The target is 4-hydroxybenzoyl-CoA thioesterase from Gammaproteobacteria. Its site combines a stretch of strand with two helices and an adjoining loop, and the binder is a 112-residue nanobody.

Target sequence: MSTDKDRAVYVRTLPDSARLLHRGCYTMRWGDMDAFGHLNNAKYFTYFEQARVDWLLSIGTTHDLVLANISCTFICPLKFPATIAVELYGDTPGNSSMDSYYQLWNVDADNQLCAMGHGTIVWYDHHKACVIPVPSVVRHCLEA

Starting binder: EVQLVESGGGLVQAGGSLRLSCVASGIDIEYNQLAWYRQPPGNERDWVATILFDRPIYADSVKGRFTVSRDNAKNTLYLQMNSLEPEDTATYYCWDVTNNIWGQGTLVTVSS

Predicted complex (target, then binder):
Amino acid sequence: MSTDKDRAVYVRTLPDSARLLHRGCYTMRWGDMDAFGHLNNAKYFTYFEQARVDWLLSIGTTHDLVLANISCTFICPLKFPATIAVELYGDTPGNSSMDSYYQLWNVDADNQLCAMGHGTIVWYDHHKACVIPVPSVVRHCLEA
Amino acid sequence: EVQLVESGGGLVQAGGSLRLSCVASGIDIEYNQLAWYRQPPGNERDWVATILFDRPIYADSVKGRFTVSRDNAKNTLYLQMNSLEPEDTATYYCWDVTNNIWGQGTLVTVSS
């Protein structure tokens, strides 16, 4: 009923059905700050990407995928130095796609939630230029 | 500072069982996921099993025969390997993916 309208609004909460796939802690790099002394808005996506890569490596699957979209709702700024925790969630797998959600926390500021991310992952074979099914191992991560 | 030490490997006949251990120090495995990988002789490392928080996930080649588990109090990851086959012969490693730290490995040899 309201799915199209809800997806036009920024994501501030996780769906109840989302499953935690990975949690990584990363040291913020000094060079990720913008000229105003805060984590560059574009760099949040780099931390989301690292959590996604670490998850896929931890379950032995390939990186044959693309993002159909990726968004970030910025809640609180971060300043170097900081320890960043990223939690990656998966939800709503289709035949070849999965919703991904990200929470980014400033561990050093009492685990303050600083950003929420959302993106649709599509499994894709670049050599054959075609969409491929979600790997069975990925489906297992969501079913348990 | 992070160290992973695998043990429990050895020579076993086909159909047999072994239990591998990976003792971690410098990290808390309750909050840092570890994965089991193996490297058959002359081949690349292949993923075997991971426990995602409380959910065990297996490679198709070992599903139903291997069980991954952990003991948070001992900071130890386990791999119970049953119904072993000669193609399971490999050096088995645990891997802290986020910190990119590998153990030294433990050799498992399955004879026919």
């Amino acid at each position: 009923m309201s799915t199209d309208k809800d997806r036009a609004v920024y994501v501030r909460t996780l769906p109840d059905s989302a499953r935690l796939l990975h949690r990584g802690c990363y040291t913020m790099r000094w060079g990720d700050m913008d000229a105003f002394g805060h984590l560059n808005n574009a760099k949040y996506f780099t931390y989301f990407e690292q959590a996604r890569v670490d998850w896929l490596l931890s379950i032995g699957t390939t990186h044959d995928l693309v993002l159909a979209n990726i968004s970030c709702t910025f809640i609180c700024p971060l300043k170097f130095p900081a320890t960043i925790a990223v939690e990656l969630y998966g939800d709503t797998p289709g035949n070849s796609s999965m919703d991904s959600y990200y929470q980014l926390w400033n561990v050093d500021a009492d685990n303050q939630l600083c950003a929420m991310g959302h993106g649709t992952i599509v499994w894709y074979d670049h050599h054959k230029a075609c969409v491929i099914p979600v790997p069975s191992v990925v489906r297992h991560c969501l079913e348990a | 500072e992070v160290q992973l030490v695998e043990s429990g490997g050895g020579l076993v006949q086909a159909g047999g069982s072994l239990r591998l251990s990976c003792v971690a120090s410098g990290i808390d495995i309750e909050y840092n996921q570890l994965a089991w990988y193996r490297q058959p002789p002359g081949n690349e490392r292949d993923w075997v099993a991971t426990i995602l928080f409380d959910r065990p996930i297996y490679a198709d080649s070992v599903k139903g025969r291997f069980t991954v588990s952990r003991d948070n109090a001992k900071n130890t990851l386990y791999l119970q390997m049953n119904s072993l086959e000669p193609e399971d012969t490999a050096t088995y490693y645990c891997w802290d993916v986020t910190n990119n730290i590998w153990g030294q490995g433990t050799l498992v040899t399955v004879s026919s």

All structures and outcomes here are predicted rather than measured, so real binding may differ. Numbering is sequential along each chain, not by an antibody scheme.

Initially, binder Y37, W47 and T50 hydrogen-bond to the helical backbone at target L57 and S58. The binder's three variable loops, the CDRs, meet the strand around target H22, and CDR2 also reaches target H140 and C141.

We begin with Y31R/N99Y, whose predicted binding surpasses that of the starting design. In CDR1, the tyrosine only grazed target R23, whereas R31 makes a backbone hydrogen bond to it despite their like charges. In CDR3, Y99 rests against target C25, where the asparagine had no lasting contact. Either replacement may contribute, and both enter the running best.

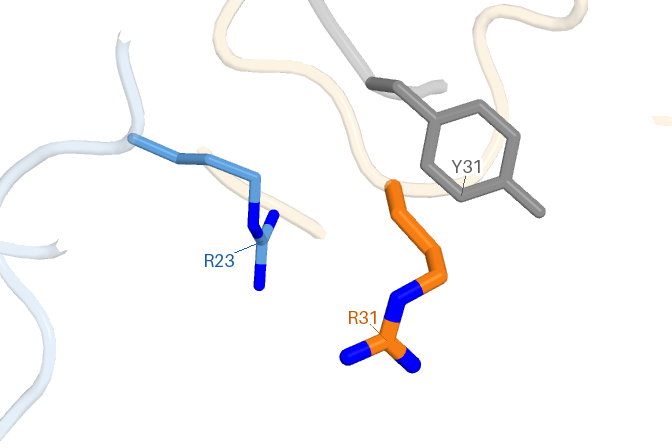
Y31R beside target R23, with the old side chain gray, the new one orange and the target blue. These views use one predicted model apiece and draw its polar contacts as dashes; the text follows the consensus of the predictions, so the two can differ.

The next step, R31D/W95L, likely gives a far looser binder than the running best. D31 loses the bond to target R23 and forms no salt bridge. In CDR3, leucine keeps target L57 but misses S58, which the broader tryptophan also covered. Either loss could matter.

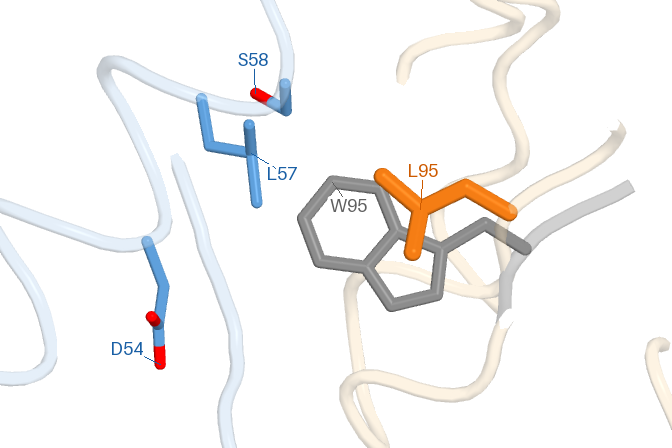
W95L with target D54, L57 and S58.

The Q33E variant is predicted to engage the target less strongly than the running best. Glutamate at this CDR1 position keeps the hydrogen bonds to target H22 and S58 but loses one to the L21 backbone, plausibly because a carboxylate lacks the amide's donor group.

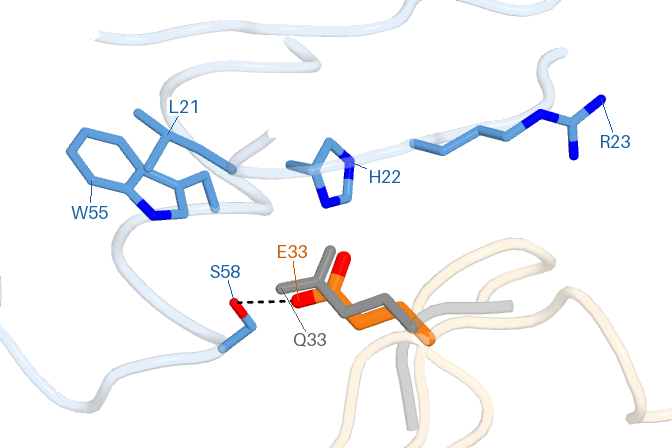
Q33E with target L21, H22, R23 and S58.

For R31E/R55D, the predicted outcome is a large loss of affinity. E31 makes no stable contact with target R23. In CDR2, D55 trades the arginine's bonds to the backbone of target L20 and C141 for one to H140. Both arginines sat near positive target residues, R23 and R19, yet neither acid pairs with them: a nearby charge does not guarantee a salt bridge.

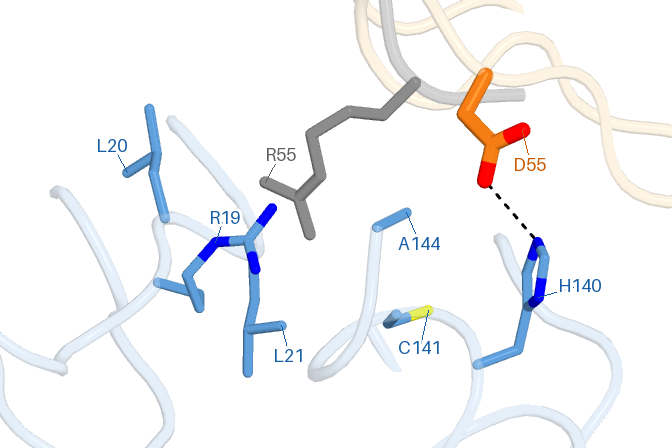
R55D with target R19, L20, H140 and C141.

Modelled binding by the R55Y/Y99M variant trails that of the running best. M99 still touches target C25. Y55 lies against target H140 and A144 and hydrogen-bonds to the histidine, but gives up the backbone bonds to L20 and C141. That exchange may be the cost, although the two replacements are not separated.

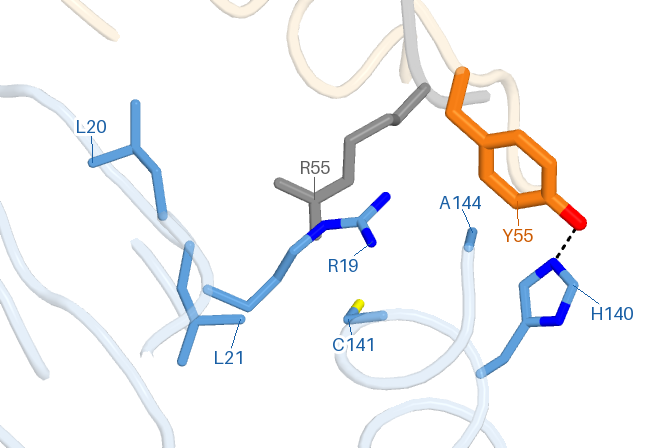
R55Y with target L20, H140, C141 and A144.

With T50S/I57V, the binder is likely on par with the running best. Each replacement trims a methyl group from CDR2. S50 keeps its bond to the backbone of target S58 but loses the packing, and V57 only brushes target H140, where isoleucine met both H140 and C141. The trimming seems tolerated but is not carried forward.

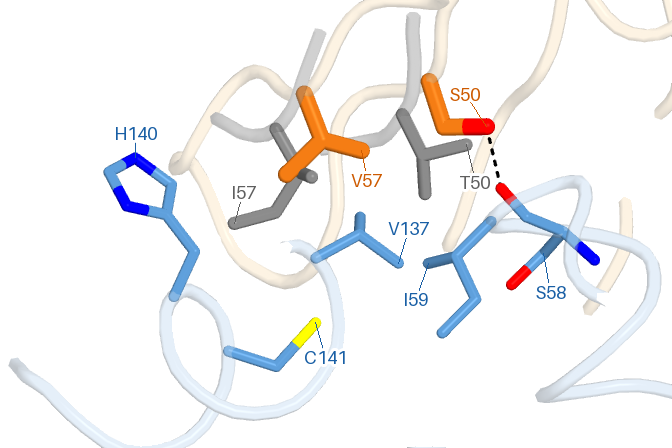
T50S and I57V with target S58, H140 and C141.

The Q33T variant is expected to engage the target more strongly than the running best. Threonine keeps the hydrogen bond to target H22 and drops those to L21 and S58. Meanwhile, binder V97 gains contact with target H22 and D54, and binder I57 with target V137. The shorter side chain may let its neighbours settle closer, and T33 joins the running best.

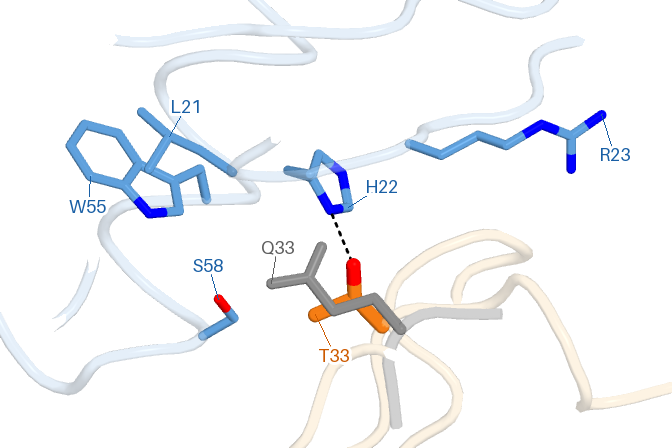
Q33T with target L21, H22, R23 and S58.

For V97I, the prediction is a large loss of affinity. Isoleucine at this CDR3 position touches target H22, D54 and S58, just as valine does. The contacts do not explain the drop, though there may be no room for the extra carbon.

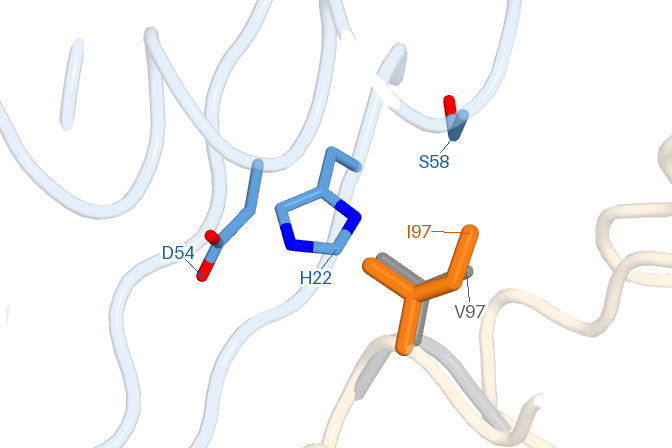
V97I with target H22, D54 and S58.

Computed binding by the R55K/Y99N variant resembles that of the running best. K55 bonds to the backbone of target H140 and E143 instead of L20, while N99 scarcely reaches the tyrosine's partner, target C25. Lysine may be an adequate substitute donor, though opposing effects could also cancel. Neither replacement is kept.

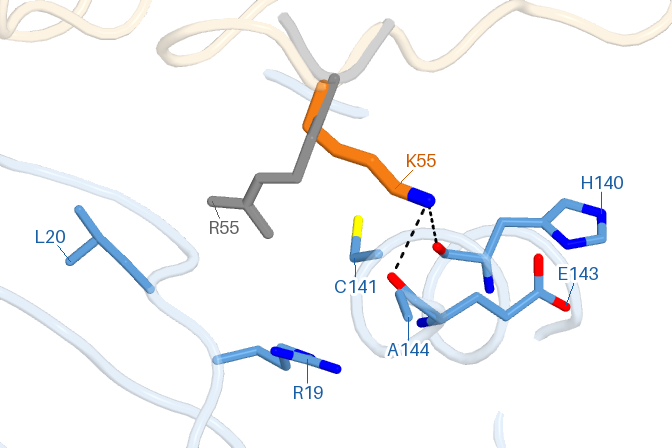
R55K with target L20, H140, C141 and E143.

The step T33N/R55L likely leaves the binder looser than the running best. N33 retains the bond to target H22 and adds one to S58. L55 sits against target H140 and A144, but its hydrocarbon side chain cannot replace the arginine's bond to the L20 backbone. The missing donor, the larger residue at binder position 33, or both may be responsible.

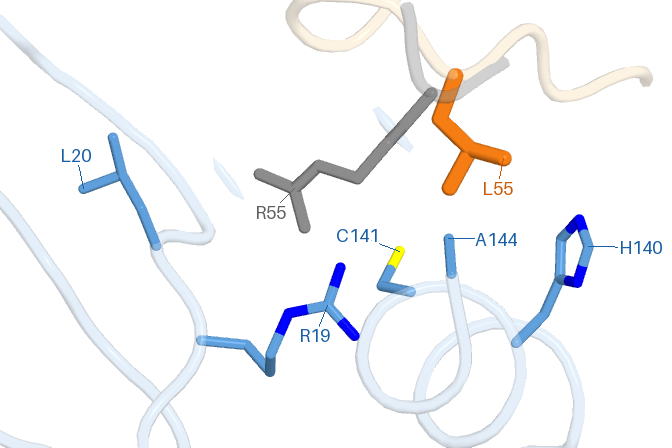
R55L with target L20, H140 and A144.

The T33V/A35K variant is predicted to engage the target far less strongly than the running best. The binder cannot be placed reliably, so its new contacts are unknown. Valine lacks the hydroxyl available for bonding to target H22, and lysine puts a long, charged chain where a small CDR1 alanine skimmed target S58. Either could disrupt the fit.

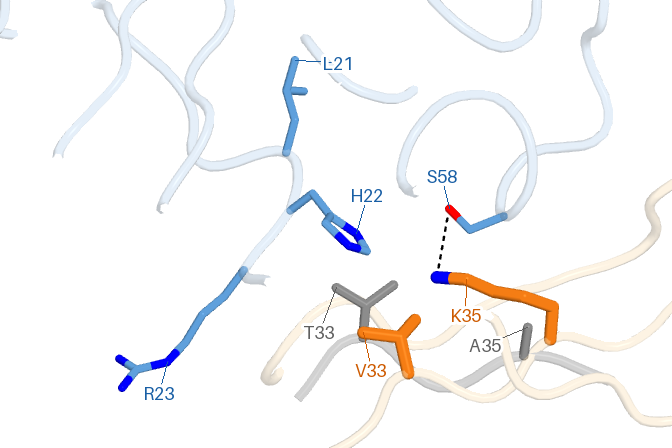
T33V and A35K with target L21, H22, R23 and S58.

For Y99R, the expected outcome is a loss of affinity. Arginine gives up the tyrosine's contact with target C25 and finds no lasting partner. Binder T33 also loses its bond to target H22, and binder L52 leaves target L20 and L21, suggesting a wider disturbance along the strand.

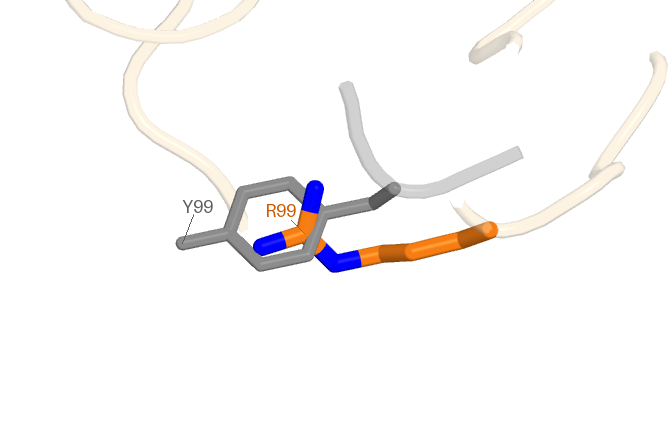
Y99R, with the old binder laid onto the new pose and no target residue near enough to draw.

Predicted binding by the D28S/P56K variant resembles that of the running best. These positions lie in CDR1 and CDR2, but neither holds a contact with the target before or after, which probably explains the indifference. The running best is unchanged.

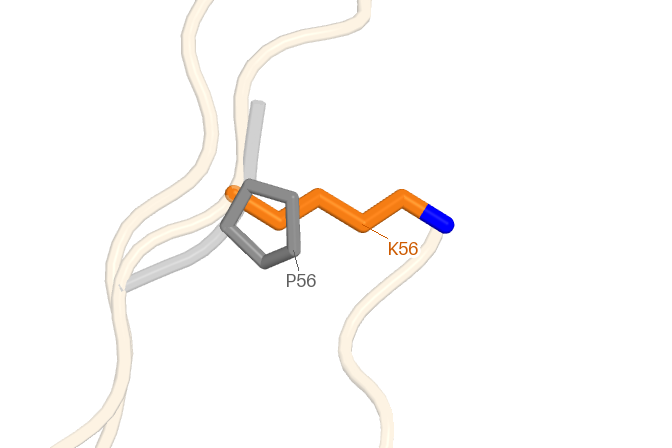
P56K, with no target residue near enough to draw.

With T98M, the binder is likely far looser than the running best. Methionine in CDR3 preserves the packing along target R23, G24 and C25, and the main-chain bond with C25. It loses threonine's hydrogen bond to the R23 backbone, which points to the hydroxyl as an important anchor, although added bulk may also hurt.

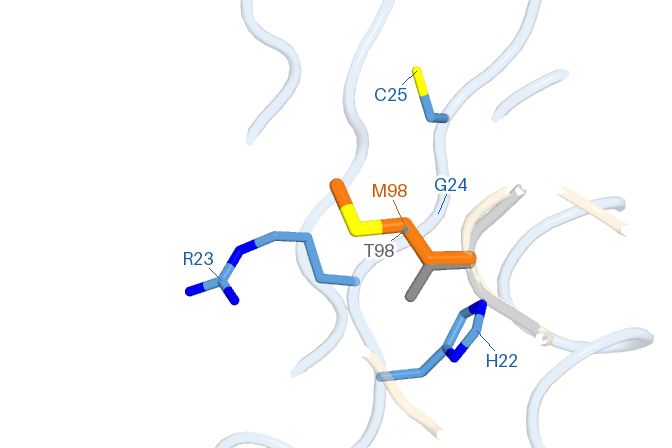
T98M with target R23, G24 and C25.

The I29L/F53D variant is modelled as engaging the target more strongly than the running best. Binder position 29 has no persistent target contact in either form. In CDR2, a phenylalanine that only grazed target L20 gives way to an aspartate that forms a salt bridge with target R23, and binder R31 and T33 gain backbone-mediated bonds with that same arginine. The salt bridge is the likelier cause, though it is not tested alone. Both replacements are kept.

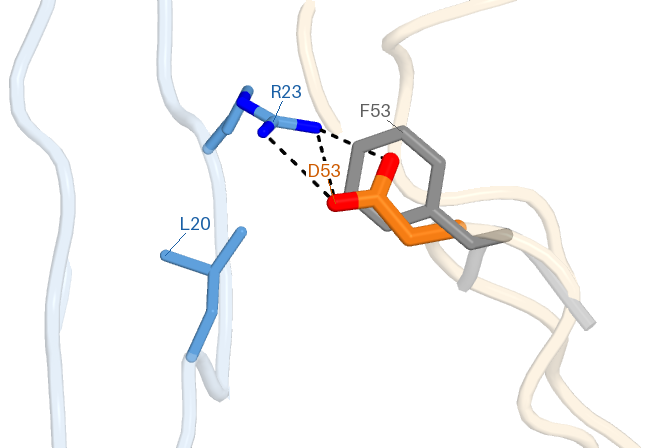
F53D with target L20 and R23.

The overall best design carries I29L/Y31R/Q33T/F53D/N99Y. Its interface is confidently modelled, and its predicted binding is far better than at the start.

Final binder: EVQLVESGGGLVQAGGSLRLSCVASGIDLERNTLAWYRQPPGNERDWVATILDDRPIYADSVKGRFTVSRDNAKNTLYLQMNSLEPEDTATYYCWDVTYNIWGQGTLVTVSS

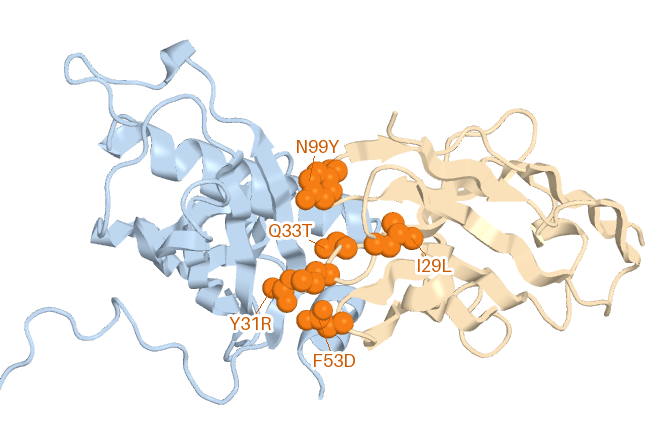
The final complex, with the target pale blue, the binder pale orange and the side chains that differ from the start as orange spheres.

The predictions favor a binder that meets this target's strand with compact side chains. The clearest evidence is for threonine at 33, bonding to target H22; threonine at 98, bonding to the backbone of target R23; and valine at 97, fitted among target H22, D54 and S58. Paired replacements give more tentative support to aspartate at 53 and arginine at 31, both facing target R23, to a long, positive hydrogen-bond donor at 55, and to tryptophan at 95 over target L57. Tyrosine at 99 suits target C25 but may be dispensable. Binder Y37 and W47, never varied, hold the region around target S58, while T50 and I57 tolerate slight trimming.

The predictions disfavor glutamate at 33, isoleucine at 97, methionine at 98 and arginine at 99. With less certainty about individual blame, they also argue against acids at 31, against aspartate, tyrosine or leucine at 55, and against combining valine at 33 with lysine at 35.